A lone tryptophan marks a patch of strands and acidic loops on the target, a WxL domain-containing protein from Lactiplantibacillus plantarum. The binder modelled against this patch is a nanobody of 113 residues.

Target sequence: MDQAPGVSFGTEKITNDSKTYDAKNVTGDLKVTNPGNTDGWLVQVKGSKFMNADDTRELRGAALTFAQVNATADDANNISKAKAYKVDITDQNQIIMDAEANEGIGKFTSKYATNEVSLLIPAGNAAGAYTSTLTWTLGNAPS

Starting nanobody: DVQLVESGGGLVQPGGSLRLSCAASESLSGRYFIAWYRQGPGEQRELVAVIFGKGYTEYADSVKGRFTISRDNAKNMVYLLMSNLRPEDTAVYYCNRGQNPPWGQGTQVTVSS

All structures and binding outcomes here are computed predictions, and none has been measured. Numbering runs sequentially along each chain, without an antibody scheme. Each trial makes one replacement in the template, the best nanobody so far.

## Trial 1: position 99

The replacement is Q to N at position 99 in CDR3, where glutamine rests against target Y85 and I95 and hydrogen-bonds to the I95 backbone. True or false: the variant is predicted to bind less tightly than the template.

Result: False; it is predicted to bind more tightly, and becomes the template. Asparagine keeps the backbone bond and the Y85 contact, while binder N100 trades a bond to target K83 for contact with Y85. The shorter amide may draw the loop into a better fit.

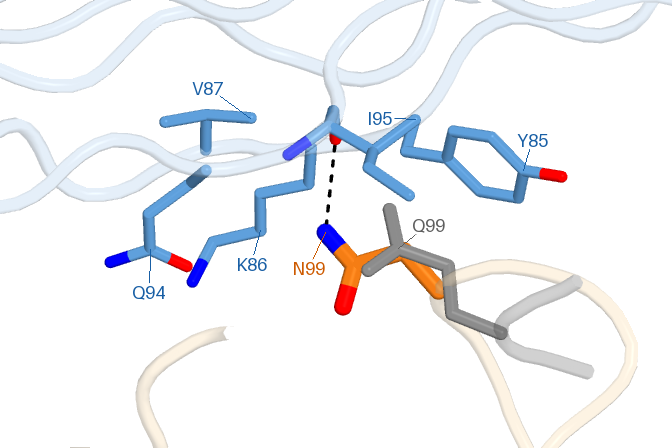
Q to N at position 99, with the old side chain gray, the new one orange and target residues, including Y85 and I95, blue. Only one of the repeated predictions is pictured each time, with dashes for its possible hydrogen bonds; the text goes by what most predictions agree on, which may be fewer bonds.

## Trial 2: position 56

In CDR2, Y56 lies against target G139 and N140 and hydrogen-bonds to the N140 backbone. In your opinion, does Y to F at position 56 push predicted affinity up or down?

Result: Down, by a large margin. Phenylalanine only grazes target D39 and N140, which suggests that the hydroxyl's bond holds the whole ring in place.

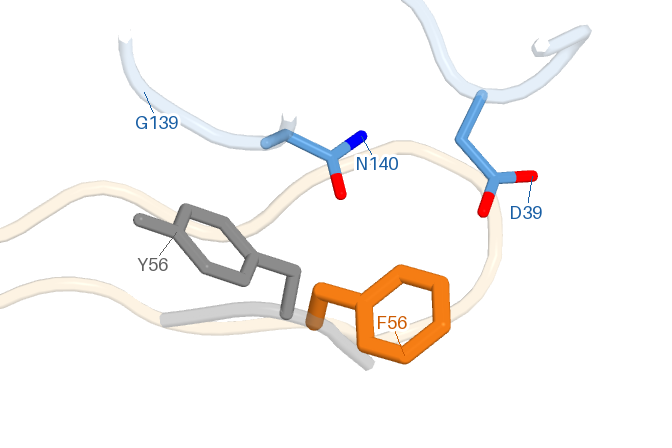
Y to F at position 56, with target D39, G139 and N140.

## Trial 3: position 33

The replacement F to V at position 33 shrinks a CDR1 residue that touches target D98. Is the variant expected to bind less well than the template?

Result: No, about as well, and the template stands. Valine meets target E100 through packing and a backbone hydrogen bond, but binder G53 and K54 lose their bonds to target D39. The changes may cancel.

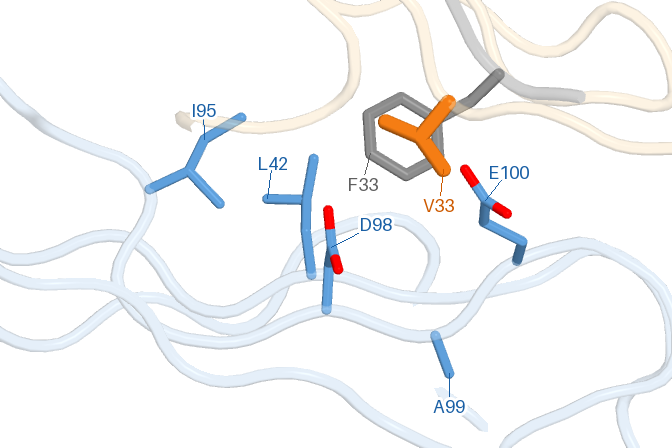
F to V at position 33, with target D98, A99 and E100.

## Trial 4: position 52

F52 in CDR2 covers target D39, G40, W41, L42 and N140. Does F to Y at position 52 do anything to predicted binding?

Result: Yes, it weakens it greatly. Tyrosine keeps those contacts except D39, but binder Y56 loses its contact with target G139 and its bond to N140. The added hydroxyl probably crowds this neighbour.

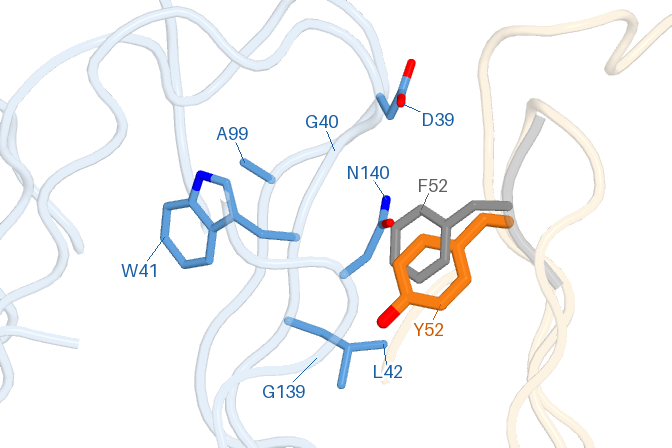
F to Y at position 52, with target D39, W41, L42 and N140.

## Trial 5: position 58

The replacement is E to H at position 58, a CDR2 residue that only skims target L42, Q44, G139 and N140. True or false: the variant's modelled binding is weaker than the template's.

Result: True, it is predicted to be weaker. Histidine lies against target Q44 and hydrogen-bonds to it, so the contacts do not explain the loss.

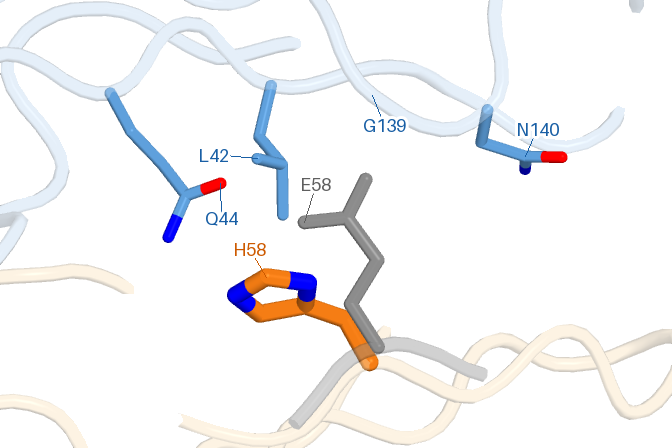
E to H at position 58, with target L42, Q44, G139 and N140.

## Trial 6: position 52

The replacement F to T at position 52 removes the CDR2 ring that spans target D39 to L42 and N140. Would you say this moves computed affinity up or down?

Result: Up, and T52 joins the template. Threonine hydrogen-bonds to target D39, while binder F33 gains contact with target D39, G40 and W41. A small polar residue seems to suit the aspartate, offering a hydroxyl without the bulk of tyrosine.

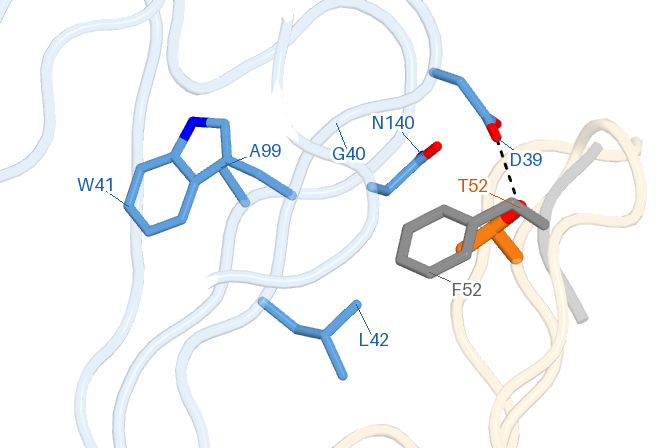
F to T at position 52, with target D39, G40, W41 and L42.

## Trial 7: position 33

Binder F33 now touches target D39 to L42 and D98 to E100, and its backbone bonds to E100. With F to R at position 33, is the variant predicted to bind less well than the template?

Result: Yes, less well. Arginine forms salt bridges with target D98 and E100 and a hydrogen bond to Y85, but leaves the D39 to L42 stretch. The new pairings may not repay the cost of stripping water from charged groups.

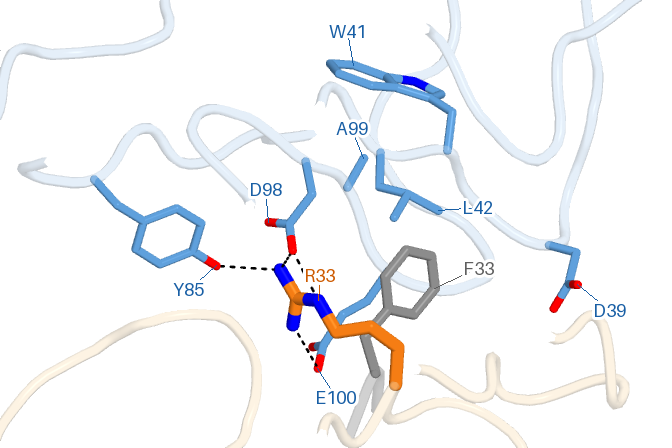
F to R at position 33, with target W41, Y85, D98 and E100.

## Trial 8: position 100

N100 in CDR3 hydrogen-bonds to target K83 and leans on Y85. Does N to R at position 100 change predicted binding at all?

Result: Not really, and N100 stays. Arginine touches both residues, bonds to Y85 and forms salt bridges with target D98 and E100. Binder L47 and V50 lose contacts along target N93 to I95, perhaps offsetting the gain.

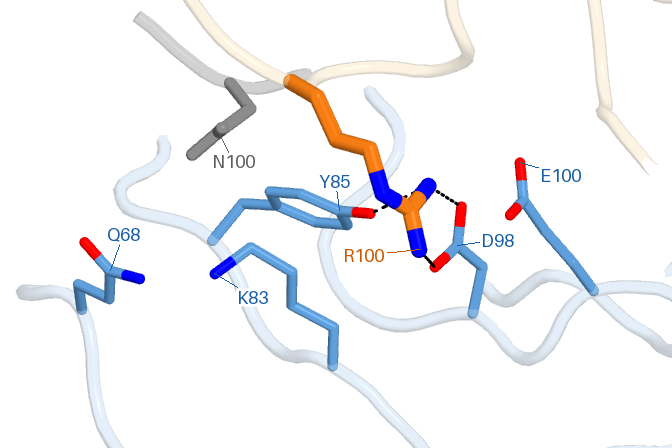
N to R at position 100, with target K83, Y85, D98 and E100.

## Trial 9: position 35

The replacement A to G at position 35 trims a CDR1 residue that just brushes target I95. True or false: the variant is expected to bind less tightly than the template.

Result: True, its predicted binding is weaker. Glycine makes no lasting contact, and binder L47 leaves target N93 and Q94. The alanine methyl may support the nanobody's own binding face.

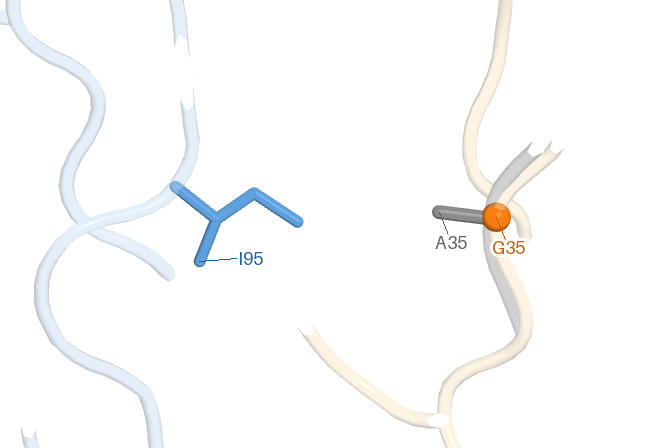
A to G at position 35, with target I95.

## Trial 10: position 31

R31 in CDR1 shares a backbone-to-backbone hydrogen bond with target A101. Which way do you think R to I at position 31 pushes predicted affinity?

Result: Sharply down. That bond survives, but binder F33 loses its bond to target E100 and its contact with D39, and binder L47 leaves target Q94. A branched, nonpolar side chain here may distort CDR1.

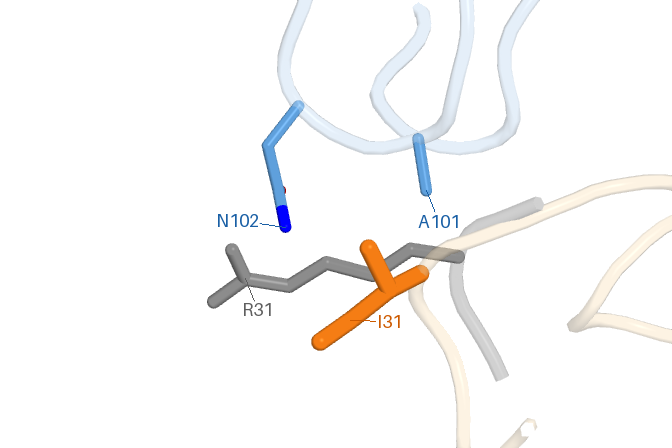
R to I at position 31, with target A101 and N102.

## Trial 11: position 99

Binder N99 sits against target Y85 and I95 and bonds to the I95 backbone. With N to M at position 99, does the modelled variant bind less well than the template?

Result: Yes, it is predicted to bind far less well. Methionine touches both residues but lacks the hydrogen bond, and binder L47 and V50 lose contacts along target N93 to I95. Glutamine and asparagine both make that bond, so the amide probably anchors this region.

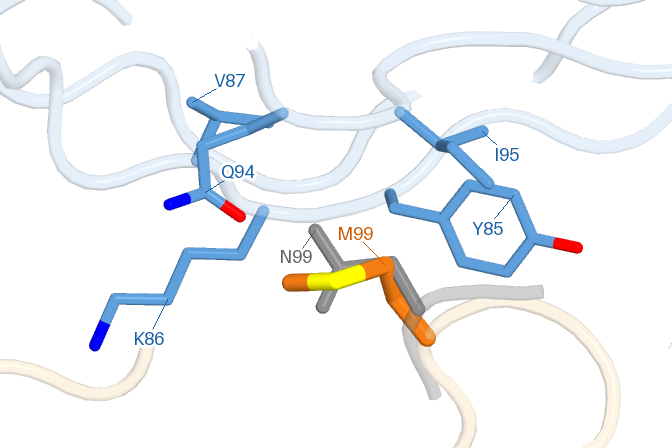
N to M at position 99, with target Y85, Q94 and I95.

## Trial 12: position 33

Binder F33 bridges two target stretches, D39 to L42 and D98 to E100. Does F to I at position 33 do anything to computed binding?

Result: Yes, it strengthens it, and I33 joins the template. Isoleucine keeps only the contacts with target D98 and E100, including the backbone bond. Fewer contacts do not explain a gain, but a mid-sized nonpolar residue may fit more easily. Valine's neutral result comes from a template with F52, so the two are not directly comparable.

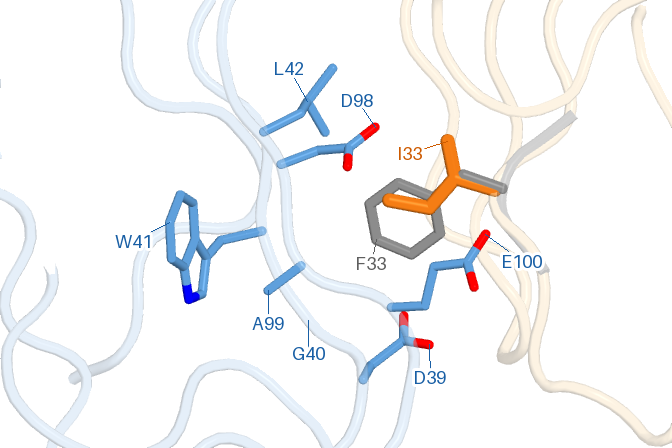
F to I at position 33, with target W41, L42, D98 and E100.

## Trial 13: position 32

The replacement is Y to F at position 32, where the CDR1 tyrosine rests on target E100. True or false: the variant is predicted to bind less tightly than the template.

Result: False; predicted binding is roughly equal, and Y32 stays. Phenylalanine makes the same contact, so the hydroxyl appears dispensable.

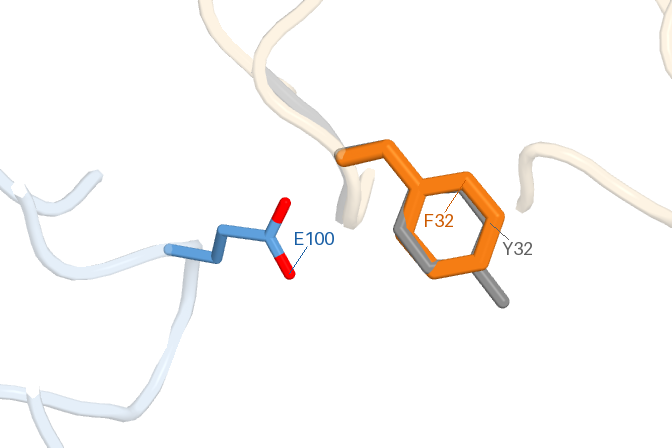
Y to F at position 32, with target E100.

## Trial 14: position 32

The replacement Y to D at position 32 exchanges the ring on target E100 for a short acid. In your view, does expected affinity go up or down?

Result: Down. Aspartate puts a negative charge near E100, and repulsion is the likely cause. Binder I33 loses its hold on E100, and a new salt bridge from binder R31 to target E103 apparently cannot compensate.

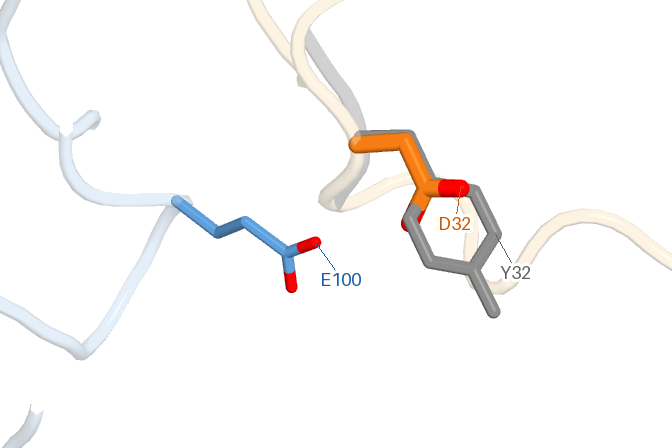
Y to D at position 32, with target E100.

## Trial 15: position 32

The replacement Y to H at position 32 makes the ring on target E100 smaller and more polar. Is the variant predicted to bind less well than the template?

Result: No, about as well, and the template is unchanged. Histidine keeps the contact and adds a hydrogen bond to E100. Any of the three rings seems to serve.

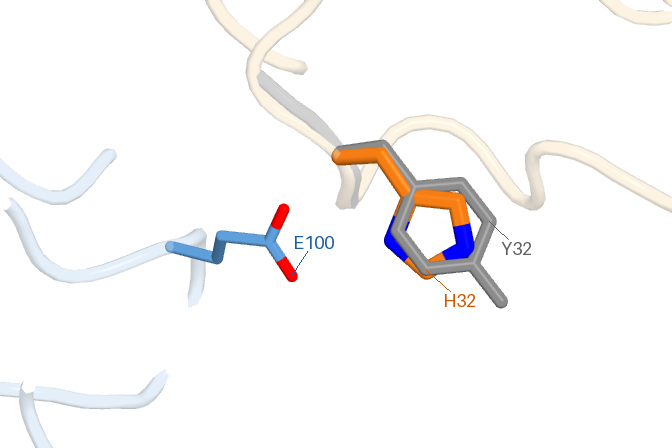
Y to H at position 32, with target E100.

## Trial 16: position 55

G55 in CDR2 has only glancing contact with target D39. Does G to D at position 55 affect modelled binding at all?

Result: Not really, and G55 stays. Aspartate also scarcely reaches D39, probably remaining too distant for the like charges to matter.

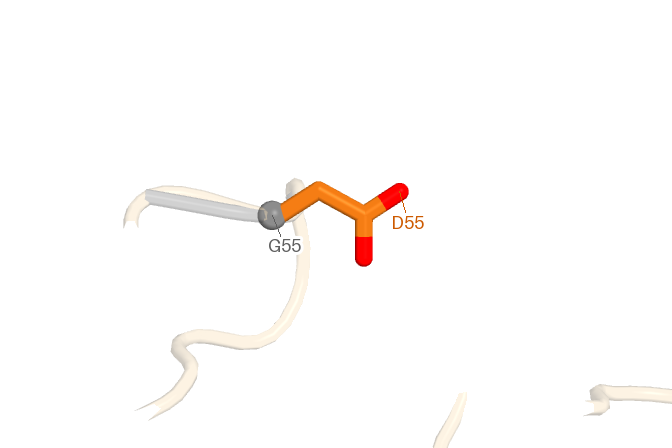
G to D at position 55, with no target residue near enough to draw.

## Trial 17: position 54

The replacement is K to N at position 54 in CDR2. Lysine hydrogen-bonds to target T38, lies against D39 and bonds to it through the binder's backbone. True or false: the variant is expected to bind less tightly than the template.

Result: True, predicted binding weakens. Asparagine still touches D39 and bonds to target N140, but binder positions 52, 53 and 54 all lose their bonds to D39. The long, positive lysine probably steadies the loop around this acid.

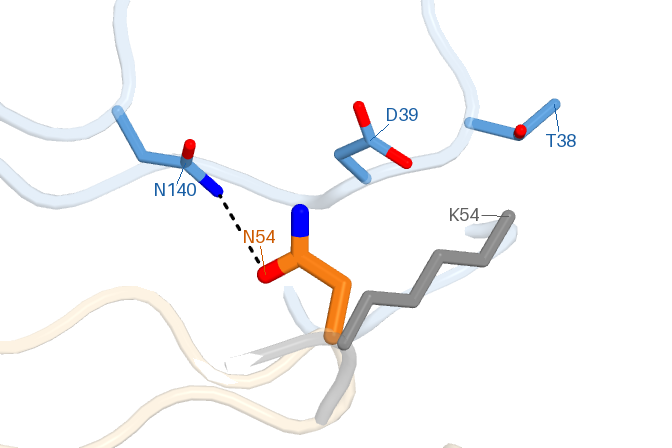
K to N at position 54, with target T38, D39 and N140.

## Trial 18: position 30

G30 in CDR1 hardly reaches target A101. Would you expect G to K at position 30 to push predicted affinity up or down?

Result: Neither, it seems, and G30 stays. Lysine also only brushes A101 and probably faces solvent.

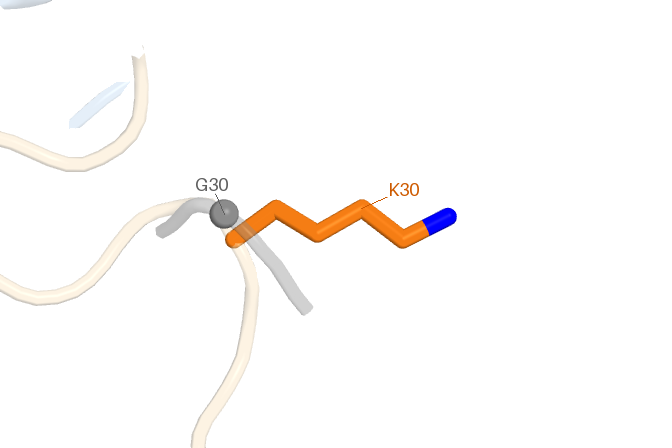
G to K at position 30, with no target residue near enough to draw.

## The final design

The best design comes from trial 12 and carries Q to N at position 99, F to T at position 52 and F to I at position 33. It is predicted to bind far better than the starting nanobody, with a confidently modelled interface.

Final sequence: DVQLVESGGGLVQPGGSLRLSCAASESLSGRYIIAWYRQGPGEQRELVAVITGKGYTEYADSVKGRFTISRDNAKNMVYLLMSNLRPEDTAVYYCNRGNNPPWGQGTQVTVSS

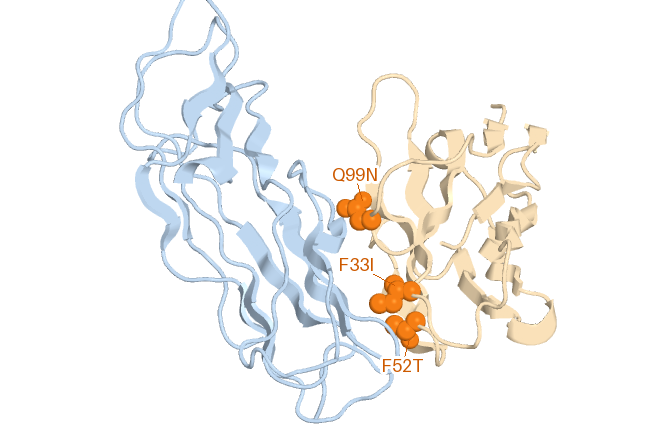
The whole final complex, with the target pale blue, the binder pale orange and the replaced side chains I33, T52 and N99 as orange spheres.

The predictions favor a binder that hydrogen-bonds to the target's backbone, through a short amide at position 99 for target I95 and a tyrosine at 56 for target N140. Around target D39 they favor a small hydroxyl residue at 52 and lysine at 54. Beside target D98 and E100 they favor isoleucine at 33 and a ring at 32, with binder R31 and A35 kept, probably for support. Binder positions 30, 55 and 100 tolerate the replacements tried.

The predictions disfavor losing the hydrogen-bonding groups at 56 or 99, and placing tyrosine at 52, isoleucine at 31, histidine at 58 or an acid at 32. Although the site is acidic, adding salt bridges with arginine at 33 or 100 brings no predicted gain.